# Editing a minibinder against a VapC family toxin

The starting design is a 64-residue minibinder that lays two helices against a type II toxin-antitoxin system VapC family toxin from Methylococcaceae.

Target sequence: MKHYLLDTNILIYYFNGNMECAVKDKVSKLIRESFQISIISKMEFLGFPFNLQERQKAEQFVECATIRSLSDEIVQHVIDIRKGKSIKLPDAIIAATAVQYSAILVTRNTKDFKALALETYNPFDGD

Starting design: GKLSFDEYYAAYSKAFYDESEEIAQDYIDYMQKYGKNGDEEKAKAKLERRFAKLGKKLIKKFNQ

Computed backbone of the complex, before any changes:
């Protein structure tokens, strides 16, 4: 069974409807199979300036996700990742979380993670 | 001009990344120092509280 970790960009675009139907269908399938997000992505998503009506729905949406909190193991992965690359700390945490849980990182910014030993998937890329 | 959704998201994301660095680094420093011998649940709770406060700050900043 494949595991998917969705990054914040995917969450915000999916939730706000800034995706074409074909892309939204791909992301919906991934969510039904494996709805996992890093604690960092949860916090970034919930801090996004949604209007008041959307904020309640946004909270309900992430309640459906498995939230992967930070841990000693993830911290060690972050340290390793940052040794060989100039990567922003939130991205390093998201990547480290994907590595820890053997998850495919679902992201629009695959180039930001290209040098890392983890599998990425961009649902916006055409097939 | 008027910001596209892409431009608005990028501005928000940059602000989050800039403001979140210290919060994330403090947690990492704690876990490096104590590891599994530390109170991981308290450290996670503190991380979540600090991020919640950041979220409220950013909502004000971007919603006027």
């Amino acid at each position: 069974m494949k595991h998917y970790l969705l990054d914040t960009n995917i969450l915000i675009y999916y939730f706000n409807g800034n995706m074409e139907c074909a892309v939204k269908d791909k992301v919906s399938k991934l969510i039904r199979e494996s709805f996992q997000i890093s604690i960092i992505s949860k916090m970034e998503f919930l801090g996004f300036p949604f209007n008041l009506q959307e904020r309640q729905k946004a909270e309900q949406f992430v309640e459906c996700a498995t939230i992967r909190s930070l841990s000693d193991e993830i911290v060690q992965h972050v340290i390793d990742i940052r040794k060989g690359k100039s990567i922003k700390l939130p991205d390093a945490i998201i990547a480290a979380t994907a590595v820890q849980y053997s998850a495919i990182l679902v992201t629009r910014n695959t180039k930001d993670f290209k040098a890392l030993a983890l599998e990425t998937y961009n649902p916006f890329d055409g097939d | 001009g008027k910001l596209s959704f892409d431009e608005y998201y990028a501005a928000y994301s940059k602000a989050f990344y800039d403001e979140s660095e210290e919060i994330a680094q403090d947690y990492i420093d704690y876990m490096q120092k104590y590891g599994k011998n530390g109170d991981e649940e308290k450290a996670k709770a503190k991380l979540e509280r600090r991020f919640a406060k950041l979220g409220k700050k950013l909502i004000k900043k971007f919603n006027q």

Helix 1 makes most of the contacts, running from target Tyr13 and Phe48 past Glu44 toward Leu89 and Val75. Helix 2 lies alongside, reaching from target Leu70 to Pro49. All structures and effects described here are computed, not measured.

Each mutant is made from, and compared with, the best design so far, called the baseline. Residues belong to the binder unless marked as the target's.

## p.Ser13Tyr

Problem: Where does p.Ser13Tyr stand relative to the baseline in predicted binding?

Solution: Far behind. Ser13, in helix 1, only grazes target Glu44, and tyrosine merely brushes target Glu44 and Asp91. Nearby, Phe16 loses target Met43, suggesting that the bulky ring disturbs neighbouring packing.

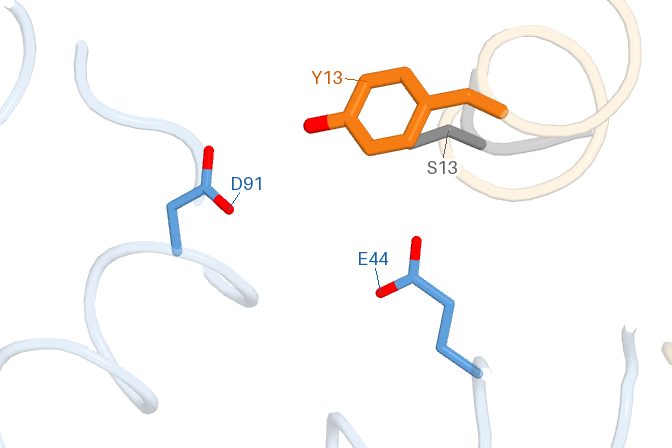
p.Ser13Tyr beside target Glu44 and Asp91, with the old side chain gray, the new one orange and target residues blue. These views use one predicted model apiece and draw its polar contacts as dashes; the description keeps to bonds found in a majority of the models.

## p.Phe5Tyr/p.Ile28Val

Problem: Is predicted binding enhanced by p.Phe5Tyr/p.Ile28Val?

Solution: No, it is essentially unaltered, and the baseline stays. In helix 1, Tyr5 gains a hydrogen bond to target Asn16 but loses target Ile12. Position 28 trades target Val75 for target Leu89 and Ile93. Gains and losses may cancel.

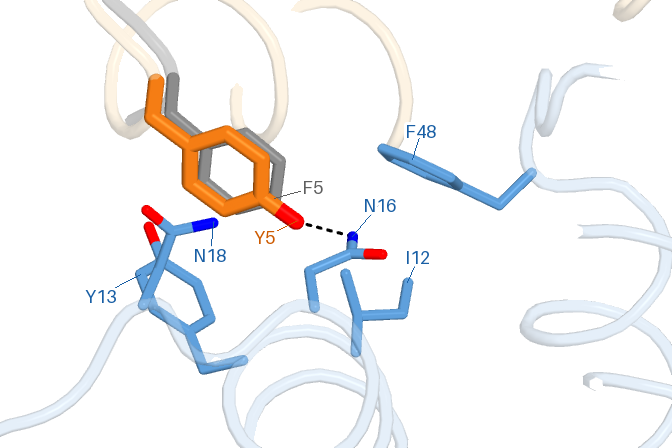
p.Phe5Tyr among target Ile12, Tyr13, Asn16, Asn18 and Phe48.

## p.Tyr12Leu/p.Lys44Glu

Problem: Is the p.Tyr12Leu/p.Lys44Glu mutant predicted to be a poorer binder than the baseline?

Solution: Yes, much poorer. Tyr12, in helix 1, packs against target Glu44, Gly47, Phe48 and Pro49 and hydrogen-bonds to the backbone there. Leucine, lacking ring and hydroxyl, hardly reaches target Glu44. Position 44, in helix 2, remains peripheral, so losing Tyr12 is the likelier cause.

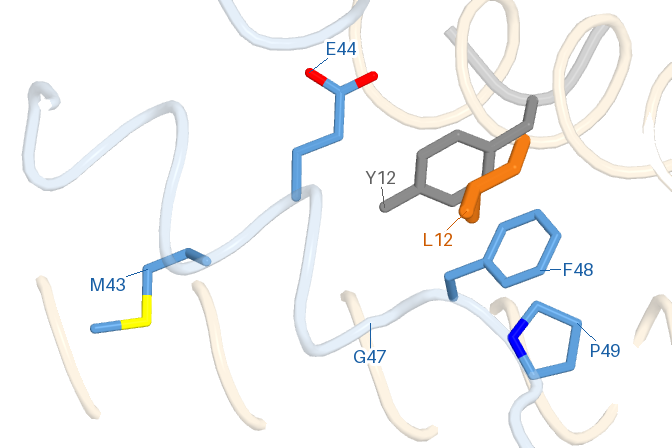
p.Tyr12Leu beside target Glu44, Gly47, Phe48 and Pro49.

## p.Phe16Tyr/p.Asn63Asp

Problem: Would swapping the baseline for p.Phe16Tyr/p.Asn63Asp improve modelled binding?

Solution: No, it is a setback. Phe16, in helix 1, rests on target Ile40, Met43 and Glu44; tyrosine keeps only the last. Its hydroxyl may suit this largely nonpolar patch poorly, though loop position 63 also loses faint contact with target Pro49 and Phe50.

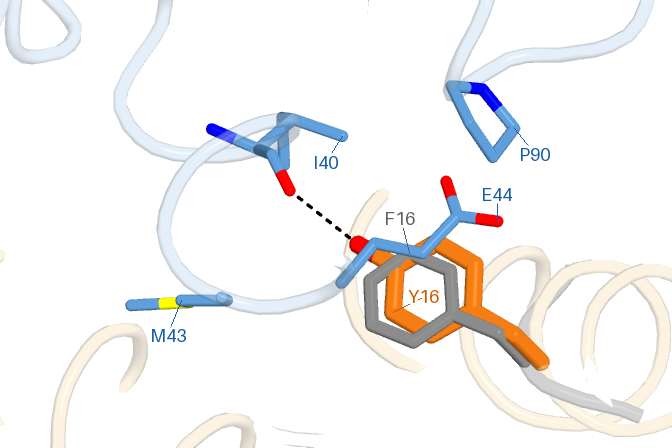
p.Phe16Tyr near target Ile40, Met43 and Glu44.

## p.Tyr12Arg

Problem: Is p.Tyr12Arg a predicted improvement over the baseline?

Solution: No, it is a large step backward. Arginine forms a salt bridge with target Glu44 and still meets target Phe48 and Pro49, but tyrosine's hydrogen bonds to the backbone vanish. A charge pair apparently cannot replace the fitted ring and hydroxyl.

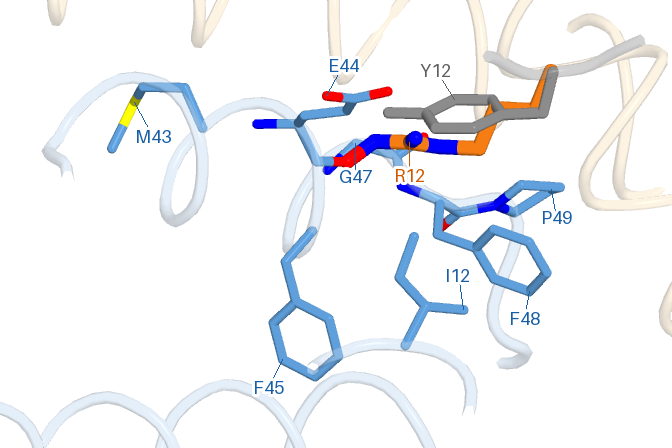
p.Tyr12Arg with target Glu44, Gly47, Phe48 and Pro49.

## p.Phe16Arg

Problem: Is computed binding worse or better with p.Phe16Arg?

Solution: Far worse. Arginine pairs with target Glu44 but gives up target Ile40 and Met43. The binder shifts, and Tyr12 loses its hydrogen bonds to target Gly47 and Phe48. Nonpolar packing here seems to help seat the helix.

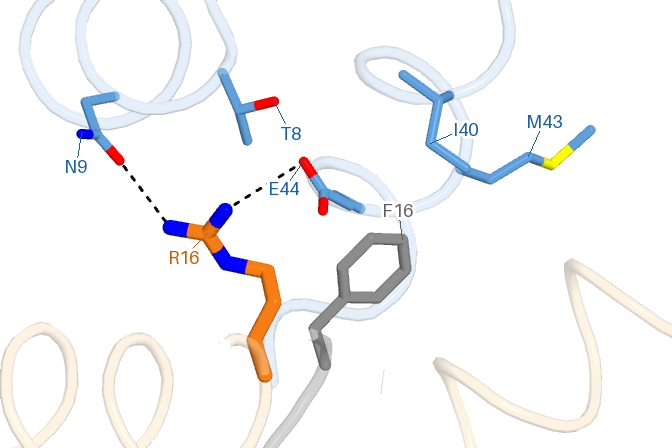
p.Phe16Arg near target Ile40, Met43 and Glu44.

## p.Asp6Met/p.Ile28Trp

Problem: Where does p.Asp6Met/p.Ile28Trp stand against the baseline in predicted binding?

Solution: Far behind. In the baseline's helix 1, Asp6 hydrogen-bonds to target Tyr13 and Ile28 touches target Val75. The mutant cannot be placed reliably on the target, so its contacts cannot explain the result or separate the edits.

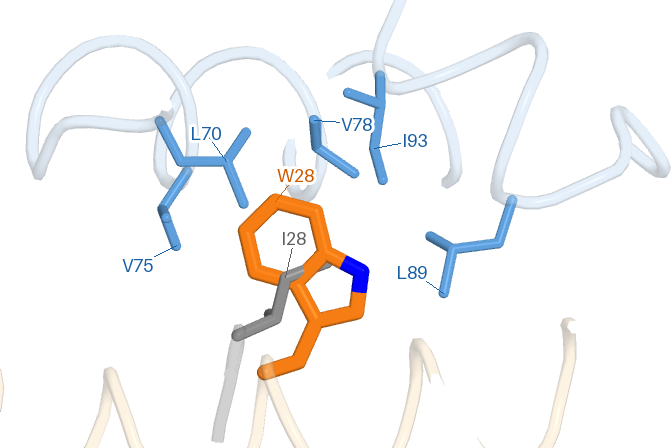
p.Ile28Trp with target Leu70, Val75, Val78, Leu89 and Ile93.

## p.Ile59Arg

Problem: Is predicted binding enhanced by p.Ile59Arg?

Solution: Yes, and this mutant becomes the baseline. Ile59, in helix 2, leans on target Arg55. The longer arginine hydrogen-bonds to the backbone of target Leu46 and lies against target Gly47, while Tyr9 gains target Phe48. These gains appear to outweigh repulsion from target Arg55.

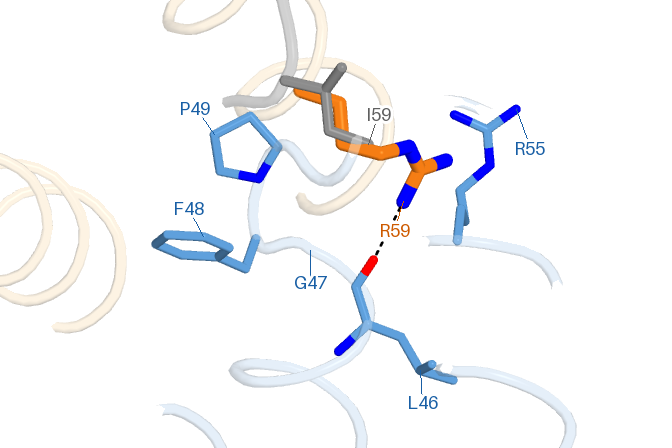
p.Ile59Arg beside target Leu46, Gly47 and Arg55.

## p.Phe16Leu/p.Arg59Thr

Problem: Is p.Phe16Leu/p.Arg59Thr expected to bind more poorly than the baseline?

Solution: Yes, by a wide margin. Leu16 misses target Ile40 and Met43, and the short Thr59 loses the bond to target Leu46, only skimming target Pro49. Tyr17 also loses its hydrogen bond to target Asp91. Either edit, or both, could be responsible.

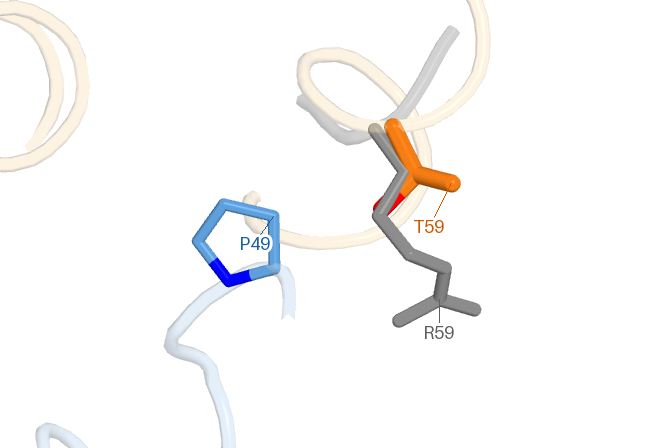
p.Arg59Thr near target Pro49, with the old binder laid onto the new pose.

## p.Asp6Leu/p.Gln25Tyr

Problem: Would replacing the baseline with p.Asp6Leu/p.Gln25Tyr improve modelled binding?

Solution: No, it is a setback. Both helix 1 edits remove hydrogen bonds, from Asp6 to target Tyr13 and from Gln25 to target Arg82. Leu6 settles against target Tyr13 and Asn18, and Tyr25 grazes target Leu89, apparently too little to compensate.

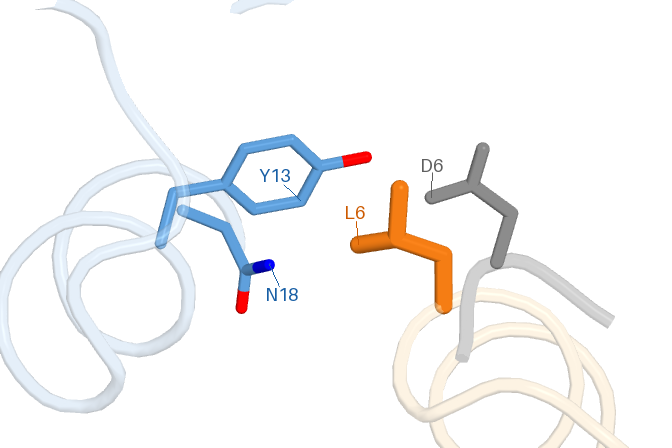
p.Asp6Leu beside target Tyr13 and Asn18.

## p.Ser20Ile

Problem: Does p.Ser20Ile improve on the baseline's predicted binding?

Solution: No, it is on par and is not kept. In helix 1, isoleucine turns serine's glancing contact with target Pro90 into steady packing. Among other shifts, Leu47 loses target Leu70, which may offset the gain.

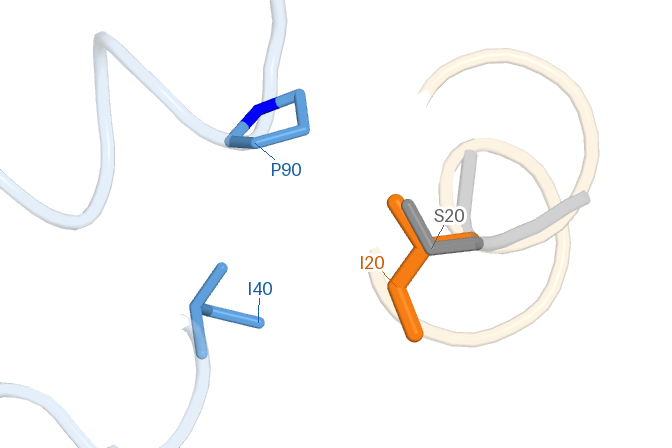
p.Ser20Ile near target Ile40 and Pro90.

## p.Ala24Ile

Problem: Is computed binding worse or better with p.Ala24Ile?

Solution: Better, so the edit joins Arg59 in the baseline. Ala24, in helix 1, reaches only target Leu89, whereas isoleucine also meets target Ile40, Pro90 and Ile93. Filling this hydrophobic patch seems worth losing the salt bridge from Glu21 to target Arg82.

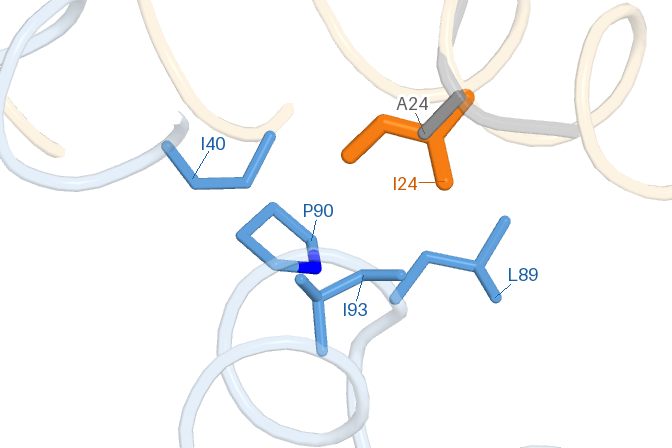
p.Ala24Ile among target Ile40, Leu89, Pro90 and Ile93.

## p.Tyr12Leu/p.Gly55Leu

Problem: Where does p.Tyr12Leu/p.Gly55Leu stand relative to the baseline in predicted binding?

Solution: Far behind. Leu12 keeps only its packing against target Phe48 and makes none of tyrosine's hydrogen bonds. In helix 2, Leu55 trades glycine's faint contact with target Gly47 for packing against target Met43, which seemingly cannot repay the loss.

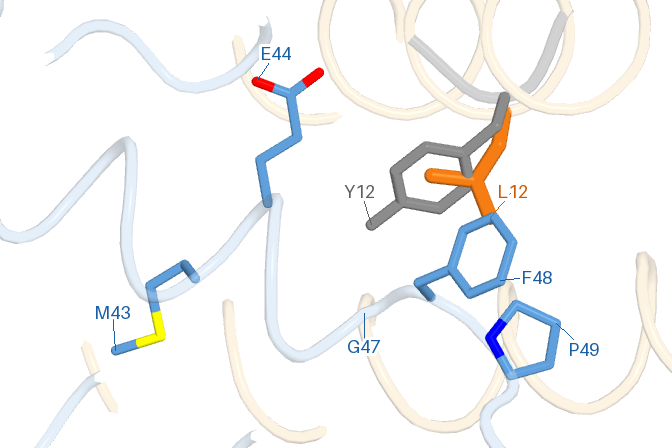
p.Tyr12Leu with target Glu44, Gly47, Phe48 and Pro49.

## p.Ile24Leu/p.Lys44Gln

Problem: Is modelled binding enhanced by p.Ile24Leu/p.Lys44Gln?

Solution: No, it is essentially unaltered, and the baseline stands. Leu24 covers the same hydrophobic patch as isoleucine, and Gln44 preserves the hydrogen bond that lysine makes here to the backbone of target Leu70. Similar contacts plausibly explain the tie.

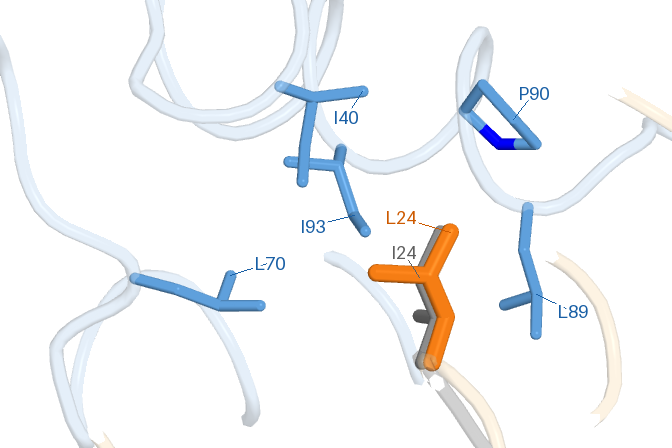
p.Ile24Leu among target Ile40, Leu70, Leu89, Pro90 and Ile93.

## p.Tyr8Leu/p.Phe51Leu

Problem: Is p.Tyr8Leu/p.Phe51Leu predicted to be a poorer binder than the baseline?

Solution: No, it is predicted to bind better, and both edits carry forward. Leu8, in helix 1, retains tyrosine's contacts with target Phe48 and Pro49. Leu51, in helix 2, keeps target Met43 but loses target Ile40, while Glu48 picks up target Ile39. These contacts do not clearly explain the gain, and neither edit can be credited alone.

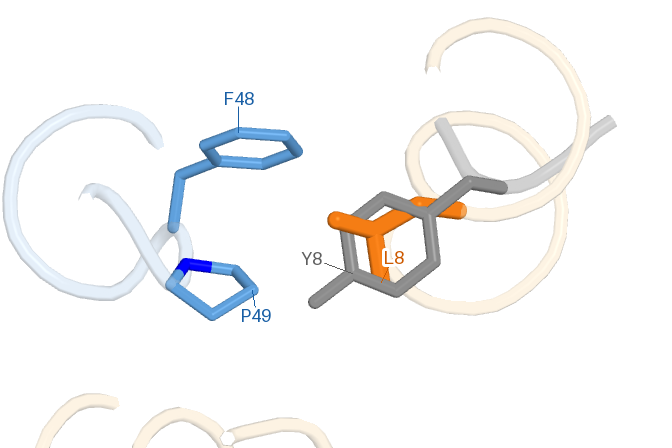
p.Tyr8Leu beside target Phe48 and Pro49.

## p.Glu40Val/p.Lys44Met

Problem: Would swapping the baseline for p.Glu40Val/p.Lys44Met improve predicted binding?

Solution: No, it is a lateral change and is set aside. In helix 2, Val40 loses glutamate's hydrogen bond to the backbone of target Asp72. Met44 packs against target Ser69, which lysine only brushes, perhaps balancing the loss.

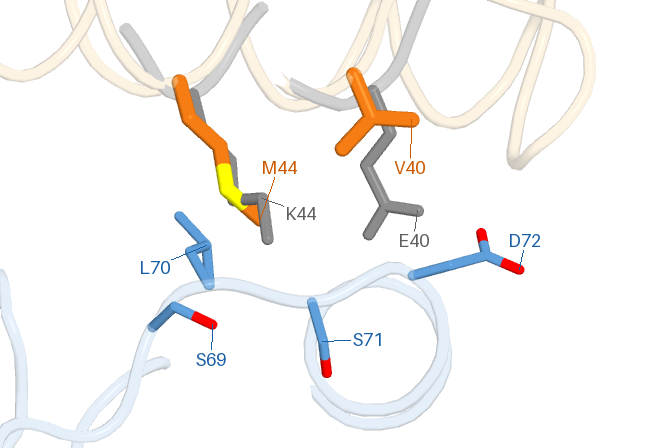
p.Glu40Val/p.Lys44Met near target Ser69, Leu70, Ser71 and Asp72.

## p.Leu3Met/p.Ile24Leu

Problem: Is p.Leu3Met/p.Ile24Leu a predicted improvement over the baseline?

Solution: No, it is on par, so the baseline remains. Loop position 3 makes no lasting target contact either way. Leu24 loses target Ile40 but holds target Leu89, Pro90 and Ile93, which appears sufficient.

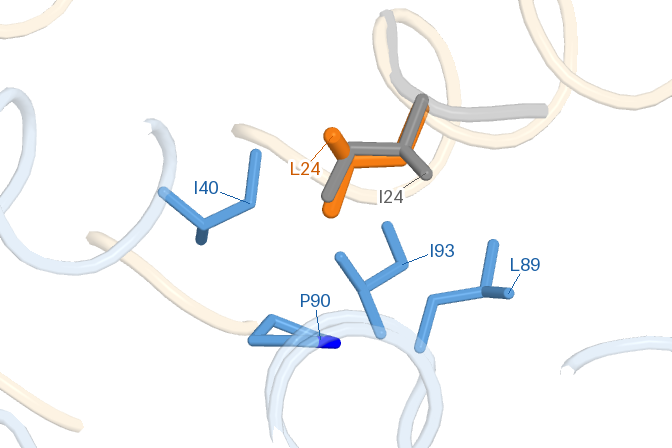
p.Ile24Leu with target Ile40, Leu89, Pro90 and Ile93.

## What this target wants from a binder

The best design carries p.Tyr8Leu/p.Ala24Ile/p.Phe51Leu/p.Ile59Arg and is predicted to bind far better than the start.

Final design: GKLSFDELYAAYSKAFYDESEEIIQDYIDYMQKYGKNGDEEKAKAKLERRLAKLGKKLRKKFNQ

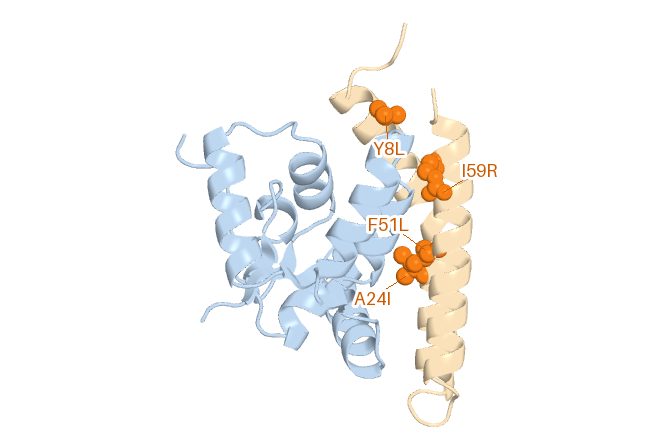
The final complex, with the target pale blue, the binder pale orange and side chains that differ from the start as orange spheres.

The predictions favor two aromatic anchors on helix 1: Tyr12, bonding to the backbone of target Glu44 and Phe48, and Phe16, resting against target Ile40. They also favor isoleucine or leucine at position 24, against target Leu89, Pro90 and Ile93, and arginine at 59, reaching the backbone of target Leu46. Leucines at 8 and 51 are favored as a pair, while positions 5, 20, 40 and 44 tolerate some change.

They argue against a bulky ring at 13 and, less certainly because the edits come in pairs, against tryptophan at 28 or removing the polar contacts at 6 and 25. Most consistently, they disfavor replacing Tyr12 or Phe16, even in exchange for a salt bridge to target Glu44.